Target, a WXG100-family protein from Ruminococcus: MDCMIKNAEVKDAANNIKTTVKDEFLTAGTTFVNSFNAAIADMKGEAKDALEEFFNNNIRDLVSSEESGIPAMVTGFGDLIETNRSQFASVDHSIAESIKGGSQ

Starting binder, a 94-residue minibinder: SSISERISESSQESLEDFLERIESSEGDEDEVTELAKDLVFSLADVYVESFAEVLKERFGPSFTAEDAEALAESFKEMLKESPEVQSFLRRLSS

This is the structural model for those sequences.
């Protein structure tokens, strides 16, 4: 098997990560947001307000934002794999270093 | 079960644990701060484990358990270093 065949398979996997996998992570994040809202729906007063403020400032976008949250990071990881796909077969440290470099 | 269902089940367990422990804290600010950190890191662990399984599935036998652990740790570091998480951790420390 030559490098062109492995590159095509890695490219297809990277595209799947950026689309299907990203959407699964987004669905999980949206489900978590809905579960939180349901769990506090019957709470009242300052305790509810504090939990909502904590959640909205710290958790909601982390788990559910396609622009800045975990779904965006999954897309970014797929992009980094695609950028490095010619070397992927020998790869654990190279991909890990690329992920750290991409966090900027 | 799908990846999203596995993440949702595990993250729901983290949420339920967080809410029970918040109720038990009786408003102790130090305990609430530690519980909030625990929730963020528990969610990161759930997502990291699920992502490692995705990588094993998508890249097959070229991808060892050691590779999965290295990438999962790097993904966890990226989550911890994200502007959203860093802003959150700074708020807890103030």
């Amino acid at each position: 098997m030559d490098c062109m065949i492995k590159n095509a398979e890695v490219k297809d996997a990277a595209n799947n990560i950026k689309t299907t996998v990203k959407d699964e992570f987004l669905t999980a994040g949206t489900t978590f947001v809905n579960s939180f809202n349901a769990a506090i729906a019957d709470m009242k007063g300052e305790a509810k307000d504090a939990l909502e403020e904590f959640f909205n400032n710290n958790i909601r976008d982390l788990v559910s934002s396609e622009e800045s949250g975990i779904p965006a990071m999954v897309t970014g990881f797929g992009d980094l794999i695609e950028t490095n796909r010619s070397q992927f077969a020998s790869v654990d440290h190279s991909i890990a270093e690329s992920i750290k470099g991409g966090s900027q | 079960s799908s990846i999203s269902e596995r993440i949702s089940e595990s993250s729901q367990e983290s949420l339920e644990d967080f809410l029970e422990r918040i109720e038990s804290s009786e408003g102790d600010e130090d305990e609430v701060t530690e519980l909030a950190k625990d929730l963020v890191f528990s969610l990161a662990d759930v997502y990291v484990e699920s992502f490692a399984e995705v990588l094993k599935e998508r890249f097959g036998p070229s991808f060892t358990a050691e590779d999965a652990e290295a990438l999962a740790e790097s993904f966890k570091e990226m989550l911890k270093e994200s502007p959203e998480v860093q802003s959150f951790l700074r708020r807890l420390s103030s």

The site is a long, mostly hydrophobic surface formed by the target's helices. Target F25, F32, L51, F54, I70, M73 and F77 supply much of it, alongside polar residues such as N16, E24, S35, N58 and S68. All four binder helices contribute contacts. The structures and binding outcomes described here are computational estimates, and none has been measured. Each mutant is made from, and compared with, the parent sequence, meaning the best design up to that point.

## Mutant 1: L15→Y

With L15→Y, the binder may well bind the target less tightly, according to the prediction. In helix 1, L15 rests against target F32, S35 and F36. The tyrosine mutant has no reliable modelled pose, so its contacts cannot be read. A larger ring with a polar tip may not fit the space that leucine fills.

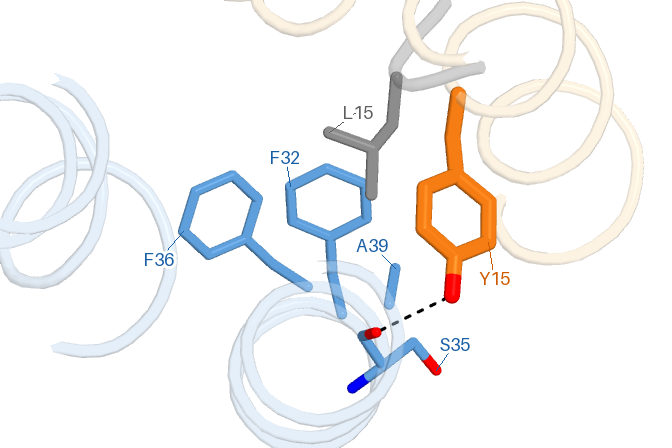
L15→Y near target F32, S35, F36 and A39, with the old side chain in gray, the new one in orange and target residues in blue. These views use one predicted model apiece and draw its polar contacts as dashes; only those that persist from model to model count as bonds in the text.

## Mutant 2: R58→Q

R58→Q is predicted to benefit binding. In helix 2, arginine hydrogen-bonds to target N16. Glutamine keeps that bond and also packs against N16, while binder F51 gains a contact with target V74. A shorter, uncharged side chain may settle more easily here. The mutation is carried forward.

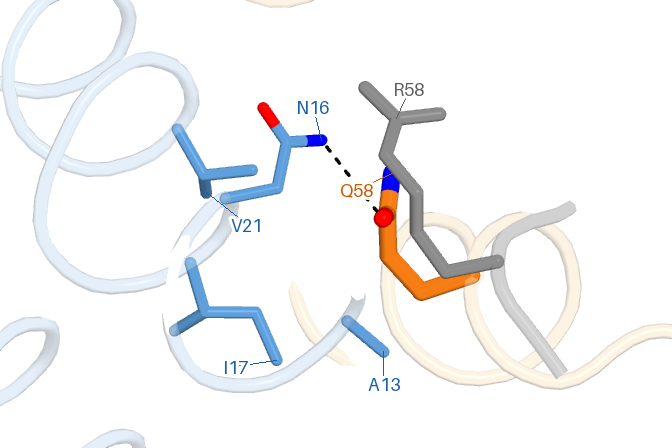
R58→Q near target A13, N16, I17 and V21.

## Mutant 3: E84→L

At first look, E84→L seems to help predicted binding greatly. The glutamate in helix 4 touches only target S68, whereas leucine reaches D61, L62 and S68. The change probably helps both by covering hydrophobic L62 and by removing a negative charge near D61. Elsewhere, binder L43, Q58 and L71 gain contacts with target I59, V21 and F77, respectively. The parent sequence now carries R58→Q + E84→L.

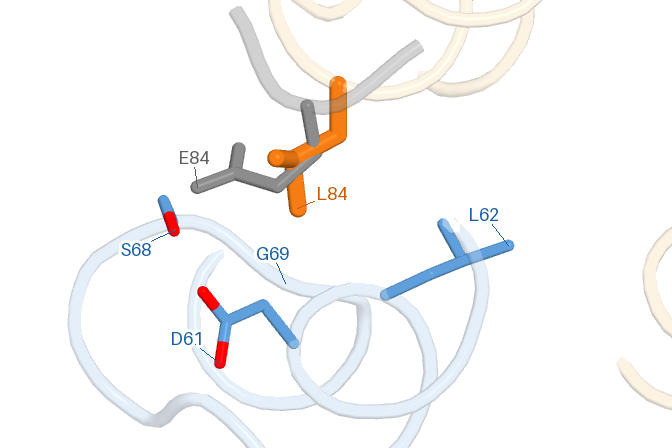
E84→L near target D61, L62, S68 and G69.

## Mutant 4: F88→E

The F88→E mutant is a much worse binder than the parent sequence in the prediction. Both side chains lie against target N58 from helix 4, so the contacts alone do not explain the drop. Glutamate may be costly to bury where a hydrophobic ring sat, particularly as target F54 is nearby.

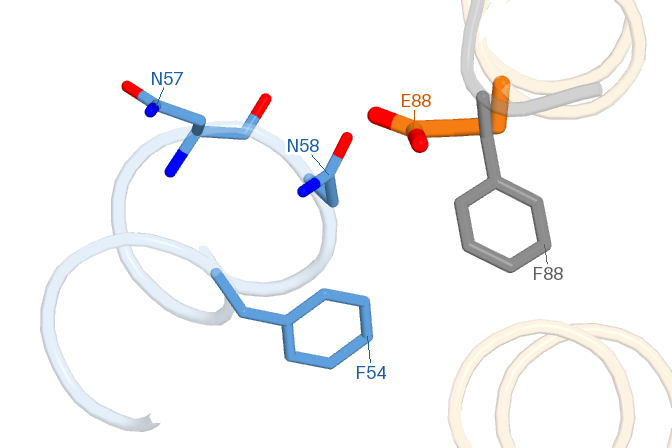
F88→E near target F54, N57 and N58.

## Mutant 5: F51→L

F51→L leaves computed affinity sharply diminished. From helix 2, F51 spans target I17, F25, V74 and F77. Leucine retains only the two phenylalanines, and binder L79 also loses target I70. Being hydrophobic is apparently not enough: a shorter, branched side chain may lack the reach or shape for this pocket.

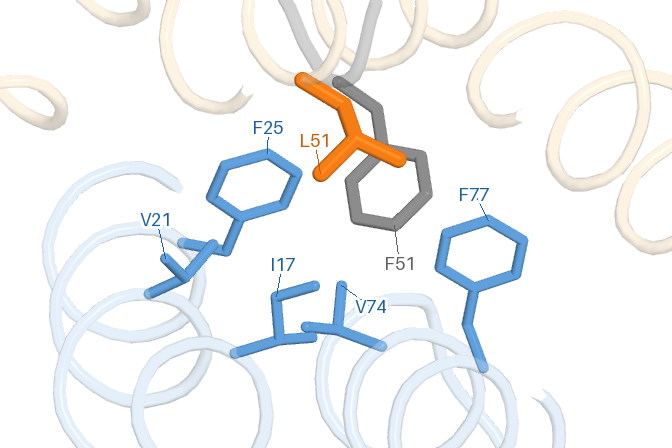
F51→L near target I17, V21, F25, V74 and F77.

## Mutant 6: F51→T + M78→I

The model suggests that F51→T + M78→I leaves affinity far lower than before. In the parent sequence, F51 fills its hydrophobic pocket and M78, in helix 3, lies on target M73 and F77. The mutant cannot be placed on the target with confidence. Small, polar threonine plausibly underfills the pocket, and β-branched residues are less at home in helices, but the two effects cannot be separated.

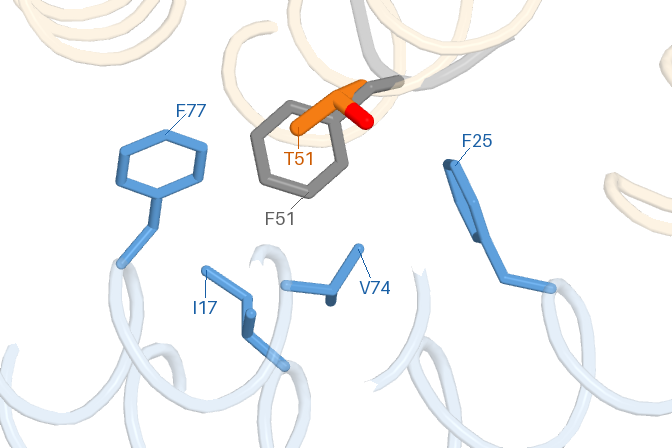
F51→T near target I17, F25, V74 and F77.

## Mutant 7: F18→Y + F75→Y

With F18→Y + F75→Y, the binder is expected to hold the target much more weakly. Position 18 in helix 1 touches target L51 with either ring. In helix 3, F75 contacts target M73, V74 and F77, but Y75 keeps only F77. Each mutation brings a hydroxyl to a nonpolar surface, and this pair alone cannot show which is responsible.

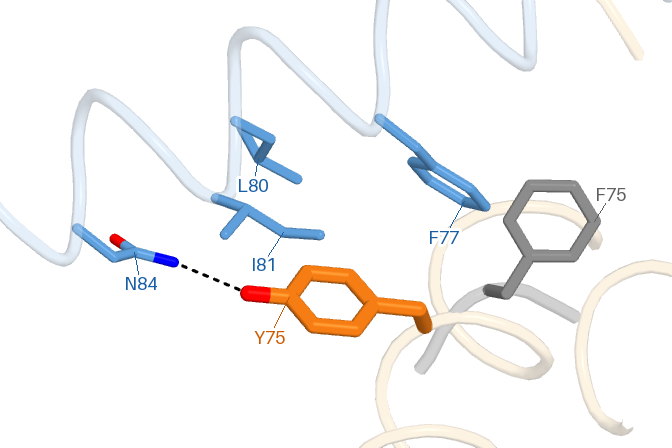
F75→Y, with the old binder laid onto the new pose, near target F77, L80, I81 and N84.

## Mutant 8: Y47→D

Y47→D is likely, by the calculation, to be very detrimental to binding. The tyrosine in helix 2 covers target F25, V63 and I70. Aspartate still touches F25 and I70 but misses V63, and binder L43 loses target I59. A short carboxylate among these nonpolar side chains probably gives up water without finding a partner to compensate.

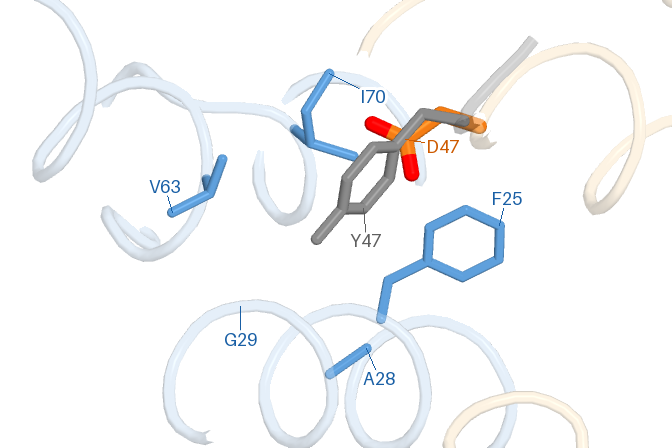
Y47→D near target F25, A28, G29, V63 and I70.

## Mutant 9: I3→L + R91→M

I3→L + R91→M seems to hurt modelled binding badly. At the start of helix 1, leucine meets target E24 and F25 just as isoleucine does. In helix 4, R91 hydrogen-bonds to target N58 and the backbone of N57, whereas methionine only grazes N58. The lost bonds are the more visible explanation, although neither mutation is tested alone.

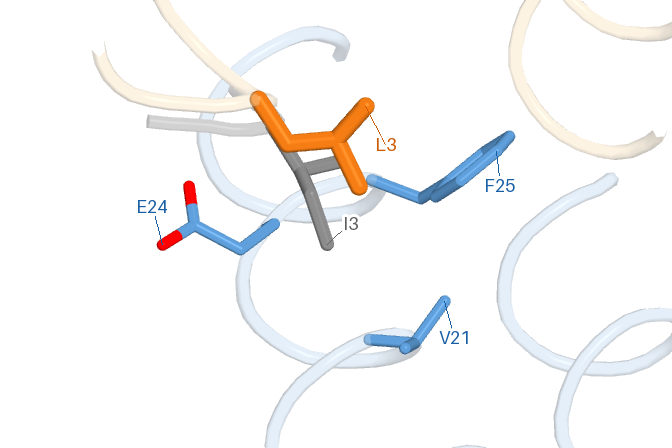
I3→L near target V21, E24 and F25.

## Mutant 10: F75→Y

On its own, F75→Y gives a far poorer predicted binder than the parent sequence. Tyrosine keeps target M73 and F77 but loses V74. This substitution is therefore enough for a large drop without F18→Y, whose own effect remains unknown. The ring seems to sit in a snug, nonpolar space that accommodates a hydroxyl poorly.

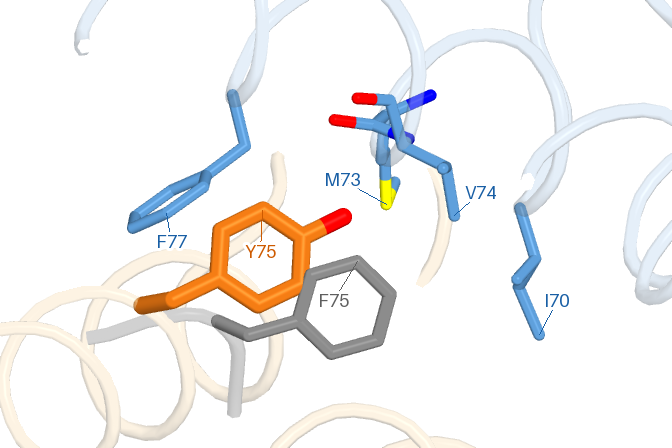
F75→Y near target I70, M73, V74 and F77.

## Mutant 11: V54→F

For V54→F, predicted affinity falls well below that of the parent sequence. The valine in helix 2 touches target V21, and phenylalanine adds I17. However, binder Q58 loses target V21, binder F59 loses target I81, and binder R91 loses its bond to the target's N57 backbone. The larger ring may gain its contact by disturbing the wider fit.

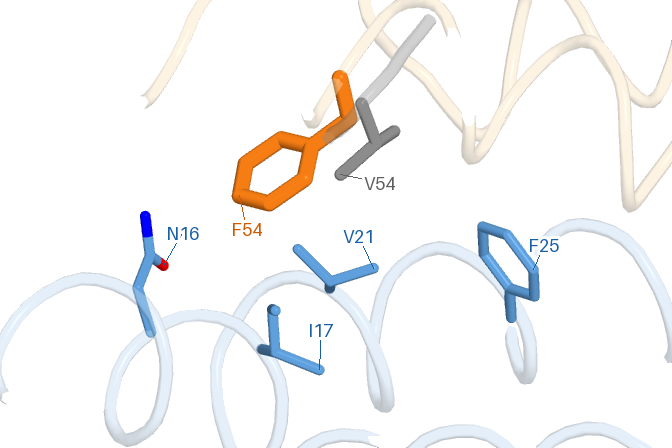
V54→F near target N16, I17, V21 and F25.

## Mutant 12: I7→N

The model puts affinity much lower with I7→N. From helix 1, isoleucine lies against target F25 and A28, while asparagine keeps only A28. Nearby, binder I3 loses target E24, though binder S50 picks up F25. A polar amide is probably a poor replacement for a hydrocarbon side chain against that aromatic ring.

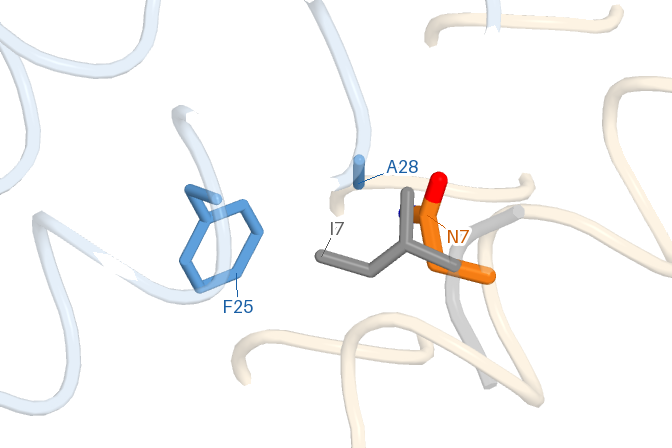
I7→N near target F25 and A28.

## Mutant 13: L43→E + F75→Y

With L43→E + F75→Y, binding may well be far weaker, as modelled. L43 in helix 2 bridges target F32 and I59, but glutamate keeps only F32. Y75 touches only target F77, and binder E29 ends up near the like-charged target E46. A carboxylate at 43 looks unfavorable, yet F75→Y causes a large drop by itself, so the cost of L43→E is unresolved.

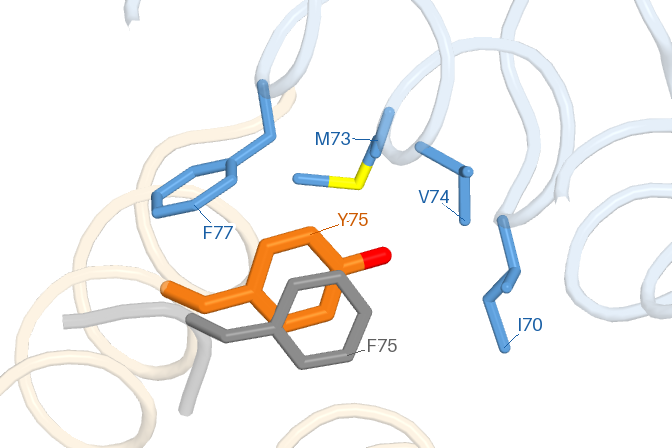
F75→Y near target I70, M73, V74 and F77.

## Mutant 14: Q58→S

Q58→S is predicted to be roughly neutral for binding. Glutamine hydrogen-bonds to target N16 and touches V21, while serine merely brushes A13 and N16. Binder Y47 gains a hydrogen bond to the backbone of target G29, which may compensate. The N16 bond thus looks dispensable, and the earlier gain may owe more to removing arginine than to adding glutamine. The parent sequence keeps Q58.

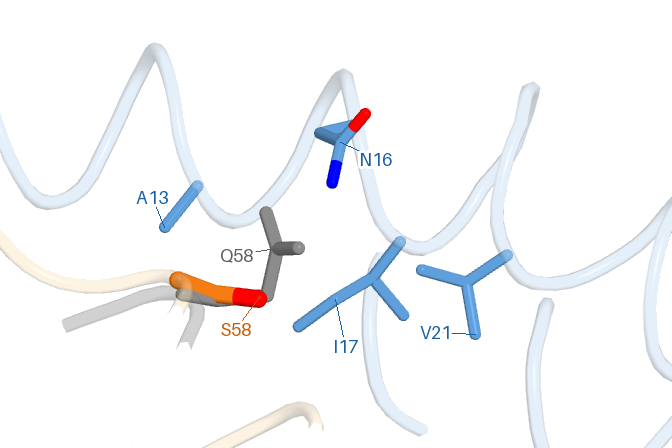
Q58→S near target A13, N16, I17 and V21.

## Mutant 15: S8→R + A36→L

S8→R + A36→L appears to weaken predicted binding considerably. In helix 1, serine hardly reaches target A28 and T31, whereas arginine rests on T31. In helix 2, leucine adds target L51 to alanine's contact with F54. Binder L43 loses target I59, but the contacts otherwise offer little explanation. Crowding by either larger side chain is possible.

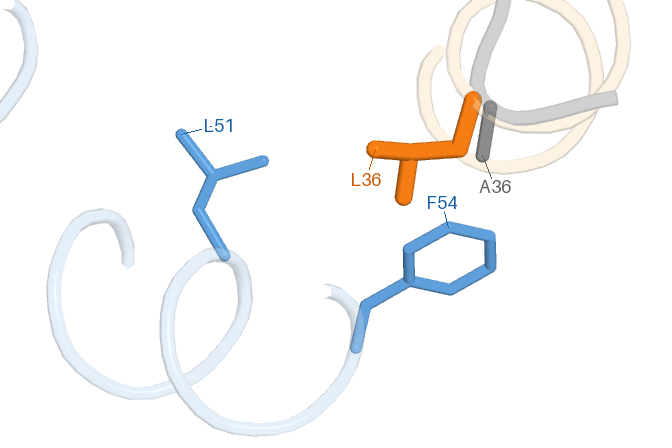
A36→L near target L51 and F54.

## Mutant 16: I22→T

The I22→T mutant is computed to bind about as well as the parent sequence. The isoleucine in helix 1 touches target L51, and threonine makes no consistent contact with the target. This contact is probably peripheral, perhaps because binder F18 also covers L51. The mutation is not kept.

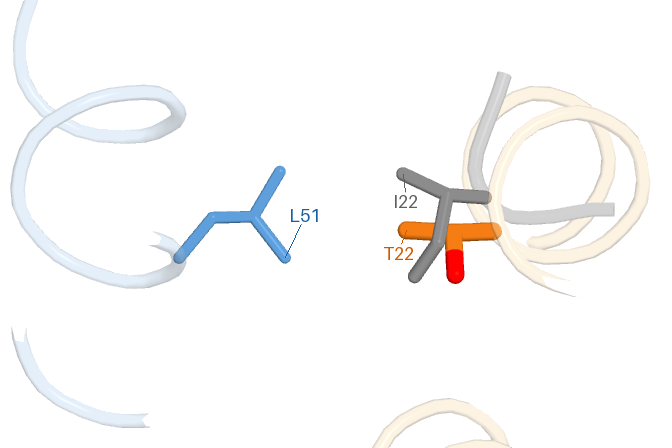
I22→T near target L51.

## Mutant 17: S11→M + F51→M

With S11→M + F51→M, predicted affinity improves over the parent sequence. In helix 1, S11 touches only target F32, while methionine extends to A28 and V63 too. M51 gives up target I17 but holds F25, F77 and V74, the last of which leucine missed. Binder L39, L55 and F63 also gain contacts with target F54, F77 and I95, respectively. M11 may fill spare hydrophobic space while flexible M51 adapts to its pocket, but the gain belongs to the pair. Both are kept.

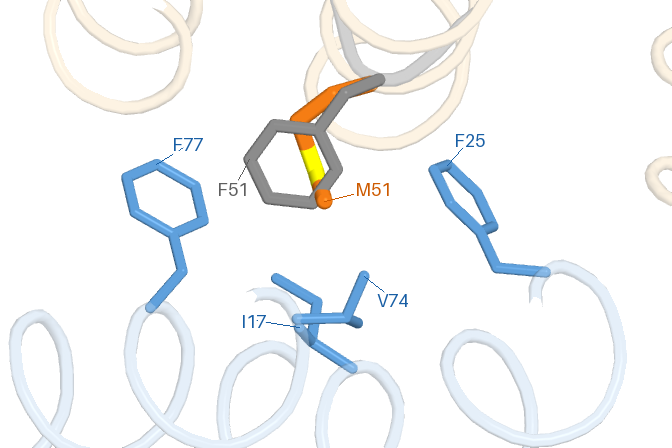
F51→M near target I17, F25, V74 and F77.

## What the target favors

The best design carries S11→M + F51→M + R58→Q + E84→L. It has a confidently modelled interface and is predicted to bind far better than the starting binder.

Final sequence: SSISERISESMQESLEDFLERIESSEGDEDEVTELAKDLVFSLADVYVESMAEVLKEQFGPSFTAEDAEALAESFKEMLKESPLVQSFLRRLSS

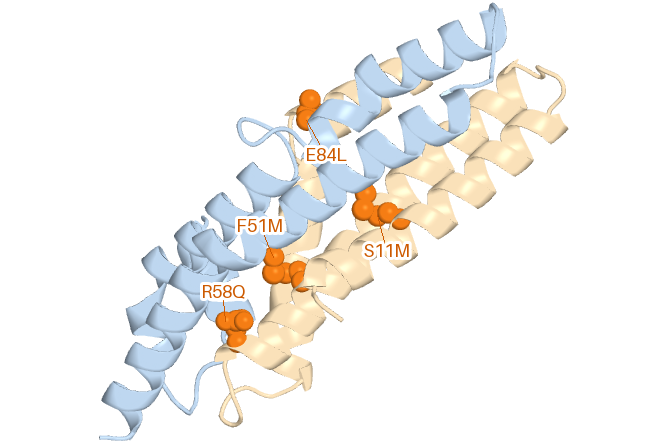
The final complex, with the target in pale blue, the binder in pale orange and side chains that differ from the start as orange spheres.

The predictions favor well-fitted hydrophobic side chains along the length of the site. On the binder, that means isoleucine at 7 and tyrosine at 47 against target F25, leucine at 15 against target F32 and F36, and phenylalanine at 75 against target M73, V74 and F77. Position 51 appears to need enough reach to meet target F25, V74 and F77 together, which phenylalanine provides, as does methionine in the design carrying M11. In helix 4, leucine at 84 beside target L62 gives the clearest single predicted gain, and phenylalanine is preferred to glutamate at 88.

Polar binder residues suit the margins. Position 58 favors uncharged glutamine or serine over arginine, and position 22 tolerates threonine. R91 is worth retaining near target N58, although the evidence comes from a double mutant.

The predictions disfavor acidic side chains at binder positions 47, 84 and 88, asparagine at 7, leucine at 51, and tyrosine at 15 or 75. They also disfavor added bulk where a small residue already fits, as at V54, even when the larger side chain touches more of the target.